Student: The target is a desulfoferrodoxin ferrous iron-binding domain-containing protein from Alphaproteobacteria, and the binder is a 66-residue minibinder.

Target sequence: MSKQKFKKNRRTFIKRLLSLLLLKNLYPLHSYADEENTYLLKGPLAGAFYYTKDKSGRWEKLKESHITSYEINNEILEITTLHEMRGYDHYIIKHILLDKKFNLISEKVFDPSRDTAMSKHNITGFTEKLYVLSICNKHDTWLNIIKL

Starting design: DEENENFLFFFIYDLDKKTYSDLYLKEGKPKGNFKIDKPGRYKTAIAPAKPKEKEKARDEFLKKVQ

Backbone model:
């Protein structure tokens, strides 16, 4: 796919941001959440102290086995890390789901002898972003953000 | 009040310098000063916690890296 498709989306975003900056004294910008998300996913901490799809740092070659994916069905959030779970030498320790204020919603601690790195979480009543942490015993913590 | 709100703590051990540091995020904005030596080797732990719970979480992290 061409880079022009991605450039078009960024130009639209930039134009929207610039128009909001012209009105900032009259209307508070609702994009504060977007700035926080960008800081967390692409900022200076990502790729150094934790890892994201956009900033995988020293683990770039292992990115596809450590990032998380998710699916929502009937208010159940399913989180998956595509990582082998063959024993305690190298495995995903747990998934942690947090609300926007960093309160724990739920957590799944994995037993690598019998679990795949997939967890299900009831998110009934949550309407705002959620934080996902996926923790590997050898390759650090991986962060994702889920927009509801 | 803020003492009852969660922060997201980052506990960081520099494997080359053998030094500990930490920082935290609070909803909306990061808090604290930090300097990042990239590409450094780090062991890290991330923990949601109230400020009064920080020391316990830090000590557990340090037992695992030391």
């Amino acid at each position: 796919m061409s880079k022009q498709k991605f450039k078009k989306n960024r130009r639209t975003f930039i134009k929207r941001l610039l128009s909001l900056l012209l009105l900032k004294n009259l209307y508070p910008l609702h994009s504060y959440a977007d700035e926080e998300n960008t800081y967390l996913l692409k900022g200076p901490l990502a790729g150094a102290f934790y890892y994201t799809k956009d900033k995988s740092g020293r683990w770039e070659k292992l990115k596809e086995s450590h990032i998380t994916s998710y699916e929502i069905n009937n208010e159940i959030l399913e989180i998956t890390t595509l990582h082998e779970m063959r024993g305690y030498d190298h495995y995903i320790i747990k998934h942690i789901l947090l609300d926007k204020k960093f309160n724990l919603i739920s957590e799944k601690v994995f037993d690598p002898s019998r679990d795949t790195a997939m967890s299900k979480h009831n998110i009934t009543g949550f309407t705002e972003k959620l934080y996902v942490l996926s923790i590997c015993n050898k390759h650090d913590t991986w962060l994702n953000i889920i927009k509801l | 009040d803020e003492e009852n709100e969660n922060f997201l703590f980052f506990f960081i051990y520099d494997l080359d310098k053998k030094t500990y540091s930490d920082l935290y995020l609070k909803e909306g904005k990061p808090k604290g000063n930090f300097k990042i030596d990239k590409p450094g080797r780090y062991k890290t732990a991330i923990a949601p916690a109230k400020p009064k719970e920080k020391e316990k979480a830090r000590d557990e992290f340090l037992k695992k890296v030391q």

How does it sit?

Tutor: Its three strands and nearby loops cover a largely hydrophobic surface. Binder Ile12, Leu23, Ile36, Tyr42 and Thr44 gather around target Phe49, while binder Leu8, Leu25 and Pro48 meet target Phe102. Binder Phe10 and Ile46 touch target Tyr50, and binder Asn6 hydrogen-bonds to the target loop carrying Phe102 and Asn103. Every structure and binding effect here is computed rather than measured.

Student: What does Lys64→Arg do in the binder's helix?

Tutor: The modelled interaction gets weaker. Both side chains are positive and neither keeps steady contact with the target, so the interface offers no explanation.

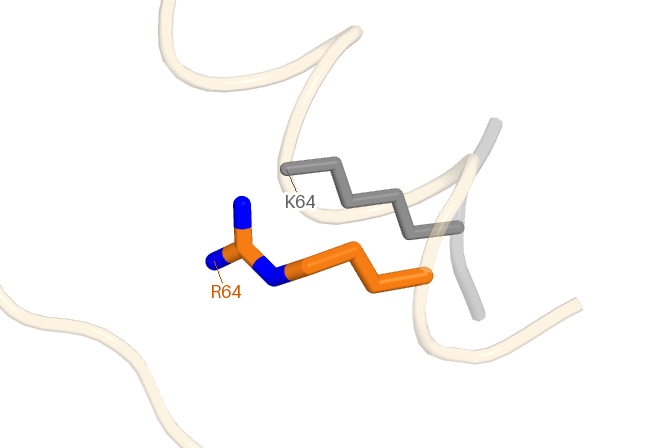
Lys64→Arg, with no target residue close enough to draw; close-ups show the old side chain gray, the new one orange and target residues blue. Dashes in these pictures mark polar contacts in a single prediction; some don't hold up in repeat predictions, and the text doesn't count them.

Student: And Ile12→Phe, in the first strand?

Tutor: It is predicted to bind worse than the starting design. The new ring meets target Phe49, as isoleucine does, and binder Phe10 gains contact with target Leu45. Perhaps the larger ring fits less comfortably, but no lost contact demonstrates that.

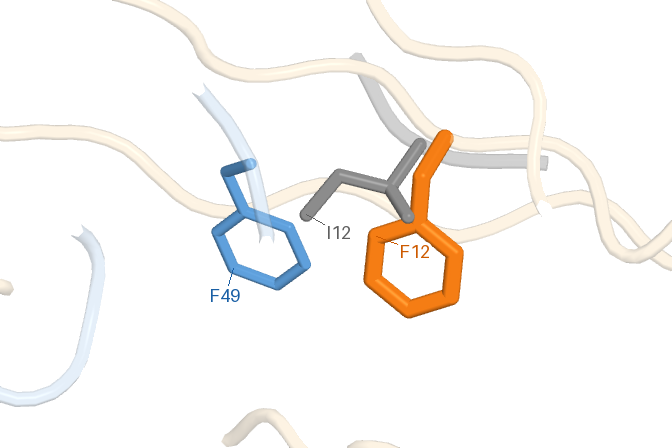
Ile12→Phe beside target Phe49.

Student: What about Leu8→Trp/Arg41→Glu?

Tutor: That is a large predicted loss, and the binder has no reliable placement. In the running best, its Leu8 lies against target Phe102, and its Arg41 only grazes target Arg58. Tryptophan may be too bulky, but the charge reversal comes with it, so neither swap can be singled out.

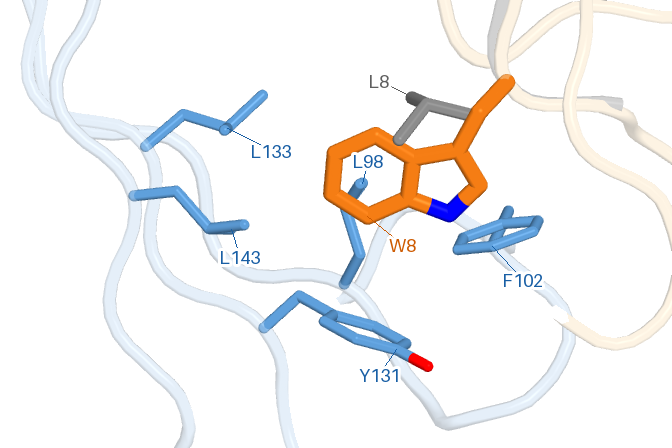
Leu8→Trp laid onto the earlier pose, among target Leu98, Phe102, Tyr131, Leu133 and Leu143.

Student: How does Leu8→Phe/Glu27→Leu fare?

Tutor: It is predicted to be highly damaging, again leaving the pose uncertain. Binder Glu27, which brushes target Glu36, Lys100, Lys101 and Phe102, gives up its charge. Both variants with a ring at binder position 8 suggest crowding there, although each includes another swap.

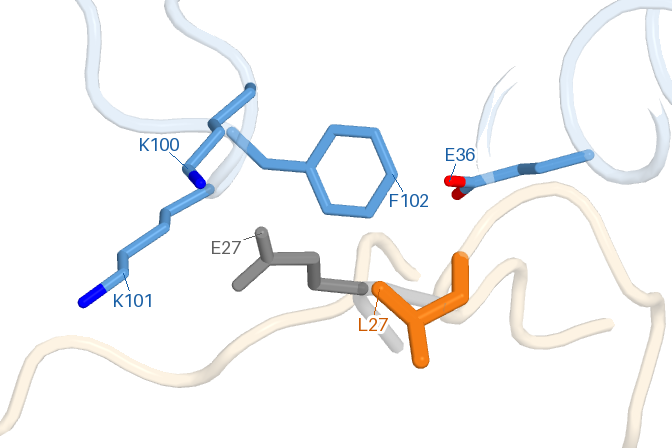
Glu27→Leu laid onto the earlier pose, near target Glu36, Lys100, Lys101 and Phe102.

Student: What happens with Ile12→His/Ile46→Met?

Tutor: The pair is predicted to be neutral, so the running best stands. Binder His12 still touches target Phe49, and the longer Met46 keeps target Tyr50 and Thr141 while reaching Leu133. The pose shifts, and binder Ile36 trades target Pro44 and Phe49 for Ala48. Gains and losses may roughly cancel.

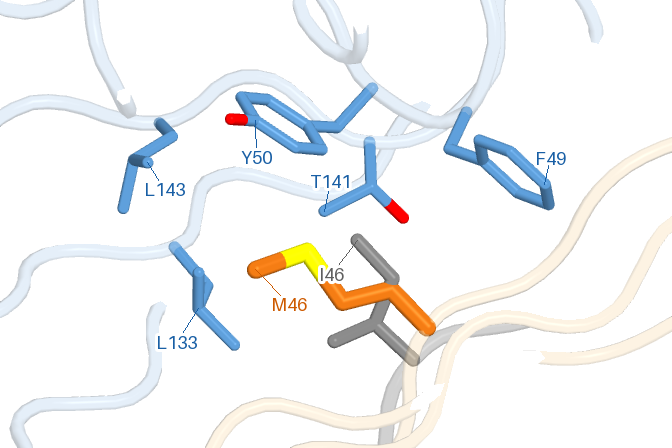
Ile46→Met with target Phe49, Tyr50, Leu133, Thr141 and Leu143.

Student: And Phe9→Tyr, which adds a hydroxyl?

Tutor: This is a predicted loss. Neither ring has a lasting contact with the target, yet binder Leu23 comes away from target Phe49. The effect may be indirect, through the way the binder's strands settle.

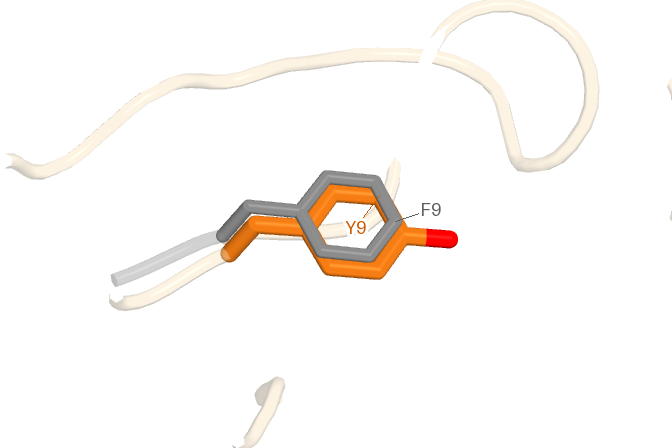
Phe9→Tyr, with no target residue close enough to draw.

Student: What comes of Leu25→Ile/Arg41→Trp?

Tutor: The modelled interaction weakens. Binder Ile25 keeps target Leu40 and Phe102 and adds Leu45, while binder Trp41 finds target Arg11 and Phe13. However, the pose moves and binder Ile36 loses target Pro44. Which swap is responsible remains unclear.

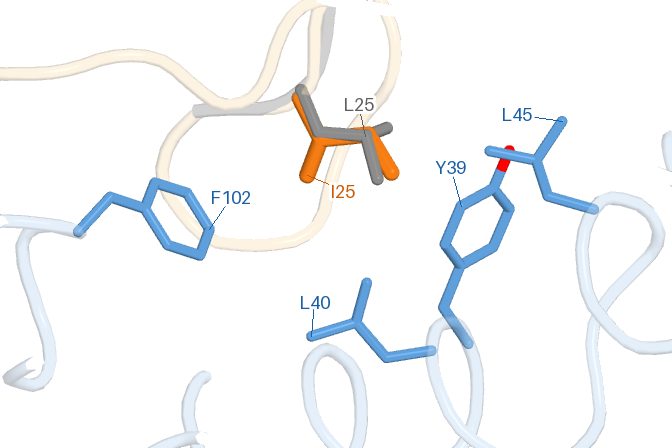
Leu25→Ile, with the old binder laid onto the new pose, near target Tyr39, Leu40, Leu45 and Phe102.

Student: What about Leu25→Val alone?

Tutor: It is predicted to be deleterious. Valine still touches target Leu40 and Phe102, but binder Leu23 loses target Phe49. Valine and isoleucine both branch right beside the backbone, so leucine's shape may suit this second-strand position better.

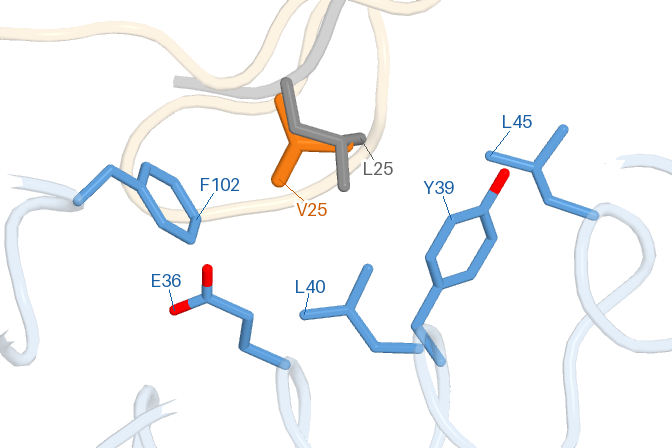
Leu25→Val near target Glu36, Tyr39, Leu40, Leu45 and Phe102.

Student: How about Phe7→Ala/Ile46→Pro?

Tutor: Together they are predicted to be tolerated, without displacing the running best. Binder position 7 only skims the target with either residue. Binder Pro46 keeps target Thr141 and exchanges Tyr50 for Ile135. Binder Asn6 loses its hydrogen bonds, possibly offset by a new one from binder Lys43 to the backbone of target Lys138.

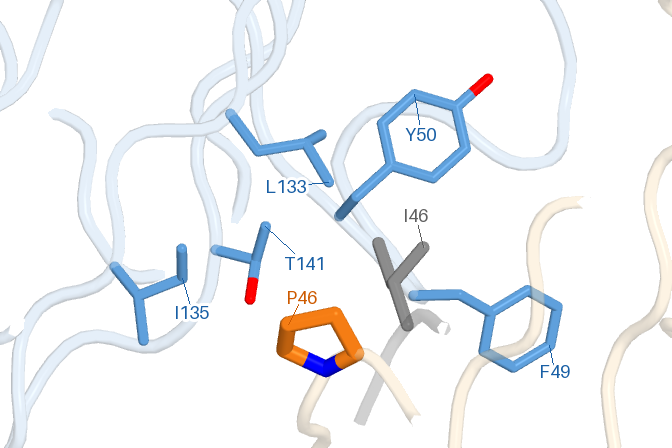
Ile46→Pro with target Phe49, Tyr50, Leu133, Ile135 and Thr141.

Student: What does Leu8→Ile/Tyr42→Phe give?

Tutor: The variant is predicted to bind worse. Binder Ile8 still meets target Phe102, and binder Phe42 retains both the contact with target Phe49 and the backbone hydrogen bond to target Arg58. With those preserved, the contacts do not account for the result.

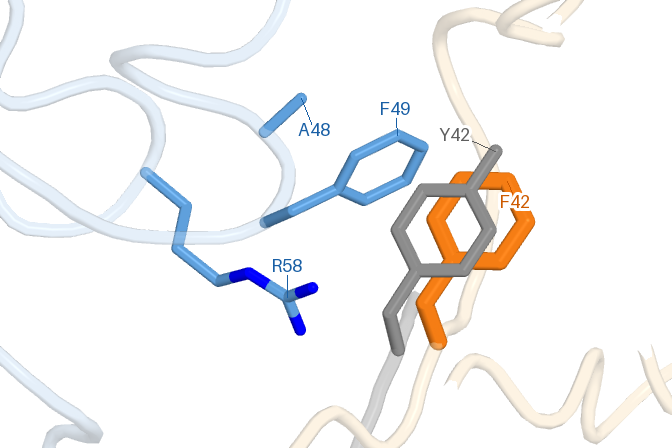
Tyr42→Phe beside target Ala48, Phe49 and Arg58.

Student: And Gln66→Ala, at the binder's C-terminus?

Tutor: The modelled interaction gets much stronger, and this becomes the running best. Neither residue holds a contact with the target, although binder Tyr42 now reaches target Ala48. That hardly explains so large a change, which is presumably indirect.

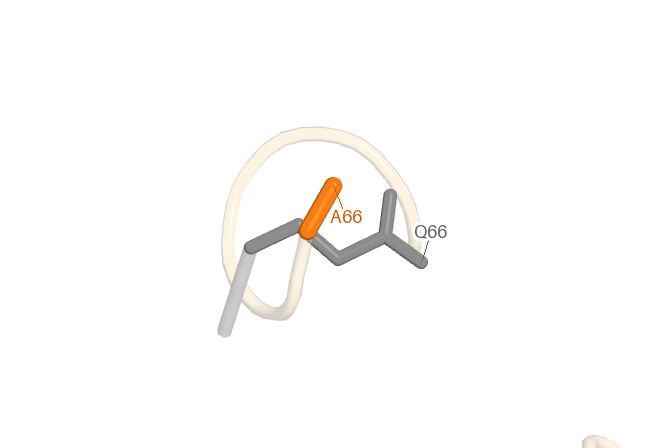
Gln66→Ala, with no target residue close enough to draw.

Student: With Ala66 in place, what does Leu8→Ile do alone?

Tutor: It is predicted to be severely deleterious. Where leucine rests against target Phe102, isoleucine leaves the binder without a dependable pose. The two are equal in size and similarly hydrophobic, so shape probably matters here. That fits the predicted losses in every variant replacing Leu8, though only this one isolates the position.

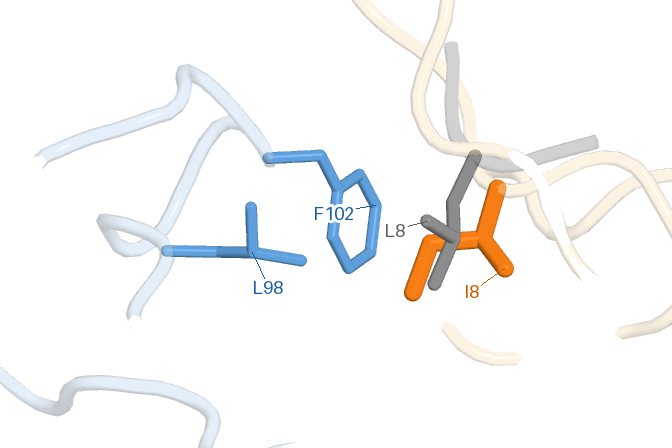
Leu8→Ile near target Leu98 and Phe102.

Student: What about Gly28→Thr/Pro30→Trp, in a binder loop?

Tutor: They bring a large predicted loss. Binder Thr28 presses against the target Glu36 that glycine only brushes. Binder Trp30 extends proline's contact with target Tyr39 to Leu40, Leu45 and Tyr50, and adds a backbone hydrogen bond to Tyr39. Yet binder Leu23, Phe34 and Tyr42 lose target Phe49, Leu45 and Ala48, respectively. The bulkier loop may push its neighbours out of place.

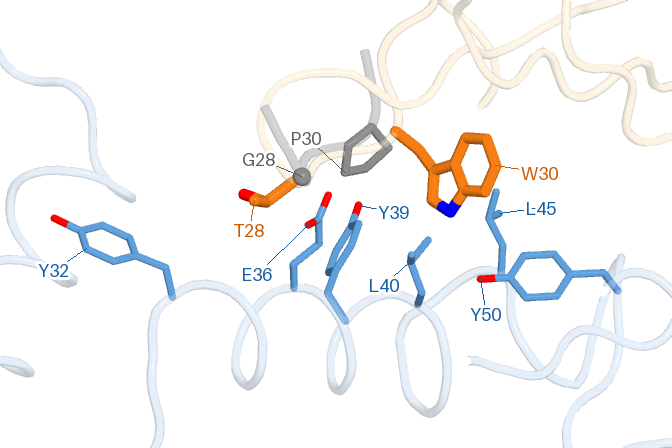
Gly28→Thr/Pro30→Trp with target Tyr32, Glu36, Tyr39, Leu40, Leu45 and Tyr50.

Student: And Pro30→Leu by itself?

Tutor: It is predicted to bind far worse. Leucine touches target Tyr39 and Leu45, but binder Phe34 and Tyr42 lose the same partners as in the tryptophan variant, and binder Pro48 leaves target Phe102. Proline's compact, rigid ring may shape the loop so that the surrounding residues fit.

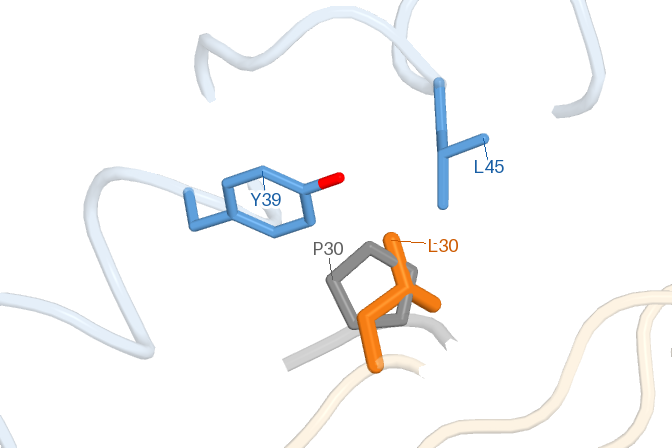
Pro30→Leu beside target Tyr39 and Leu45.

Student: What is the effect of Glu27→Arg?

Tutor: It is predicted to be damaging. Binder Glu27 has no steady partner in the running best, and arginine merely skims target Glu36 and Phe102. A positive charge may be unwelcome near target Lys100 and Lys101, though no direct repulsion appears.

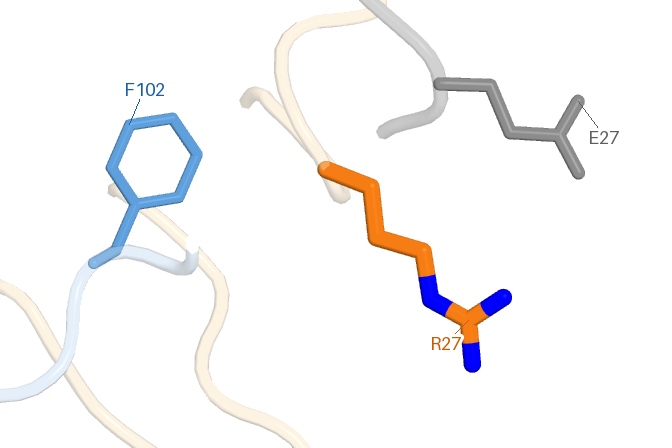
Glu27→Arg, with the old binder laid onto the new pose, near target Phe102.

Student: How does Asp16→Glu/Thr44→Val do?

Tutor: It is a predicted gain, and both swaps join the running best. Binder position 16 stays clear of the target. In the third strand, valine gives up threonine's hydrogen bond to the backbone of target Phe49 but keeps the nonpolar contact, while binder Pro48 loses target Phe102. A methyl in place of a hydroxyl may suit the Phe49 ring, but the credit cannot be divided between the swaps.

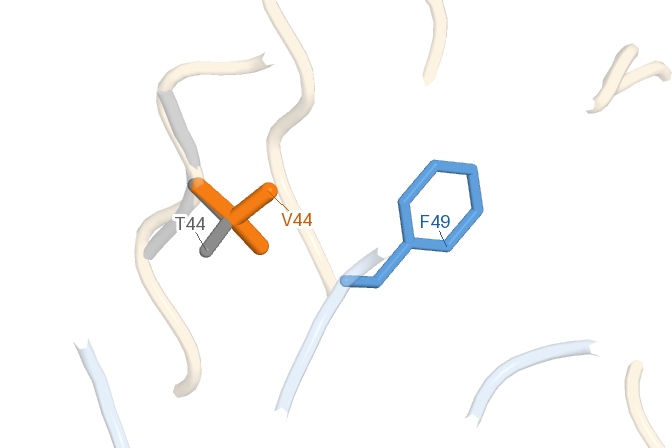
Thr44→Val against target Phe49.

Student: What about Asn6→Asp?

Tutor: It is predicted to be beneficial and is carried forward. Asparagine hydrogen-bonds to target Asn103 and the backbone of Phe102. Aspartate instead lies against Asn103, bonding to it through its own backbone, and also bonds to the backbone of target Leu104, plausibly because a carboxylate readily accepts hydrogen bonds from backbone NH groups. Binder Leu8 and Pro48 gain target Leu98 and Ile96, respectively. Binder Lys26 bonds to the backbone of target Lys101, while binder Gly28 loses its bond to target Glu36.

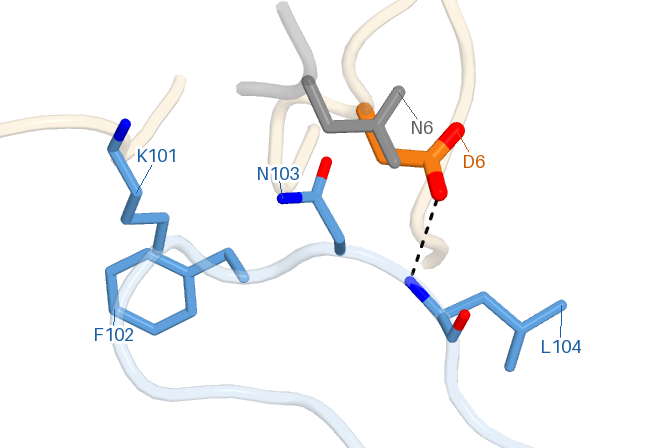
Asn6→Asp beside target Lys101, Phe102, Asn103 and Leu104.

Student: And Asp6→Asn/Leu23→Trp?

Tutor: The modelled interaction gets much weaker. Binder Asn6 resumes its earlier bonds, and the new contacts of binder Leu8 and Lys26 disappear. Binder Trp23 meets target Leu45 rather than Phe49, while binder Glu27 gains a salt bridge with target Lys100. Undoing the aspartate probably contributes, so tryptophan's share is uncertain.

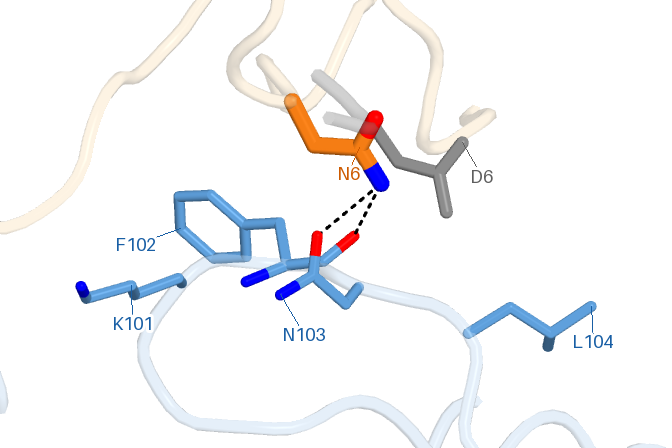
Asp6→Asn beside target Lys101, Phe102, Asn103 and Leu104.

Student: Which design comes out best overall?

Tutor: The one carrying Asn6→Asp/Asp16→Glu/Thr44→Val/Gln66→Ala. It has a confidently modelled interface and is predicted to bind far better than the starting design.

Final design: DEENEDFLFFFIYDLEKKTYSDLYLKEGKPKGNFKIDKPGRYKVAIAPAKPKEKEKARDEFLKKVA

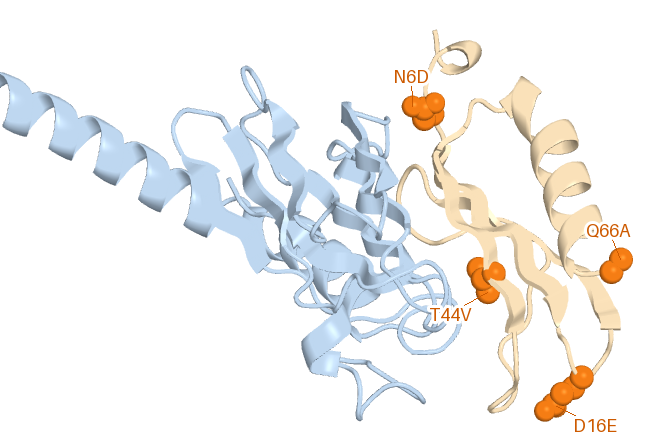
The final complex, with the target pale blue, the binder pale orange and side chains that differ from the start as orange spheres.

Student: So what does this target want from a binder?

Tutor: The predictions favor closely fitted hydrophobic side chains over two patches. Around target Leu45, Phe49 and Tyr50, these include binder Phe10, Ile12, Leu23, Phe34, Ile36, Tyr42, Val44 and Ile46. Around target Ile96, Leu98 and Phe102, they are binder Leu8, Leu25 and Pro48. Leucine is preferred at binder positions 8 and 25, and proline at 30, against target Tyr39. Position 46 appears more forgiving, though only in paired swaps.

At the polar edge, the predictions favor binder Asp6 against target Asn103 and Leu104, accompanied by a salt bridge from binder Glu5 to target Lys101. Binder Ala66 is also favored, for reasons the contacts leave open.

They argue against changing leucine's shape at binder positions 8 and 25, putting phenylalanine at 12, enlarging 30 or placing arginine at 27. On this surface, a larger side chain can gain contacts of its own while its neighbours lose theirs and predicted binding weakens.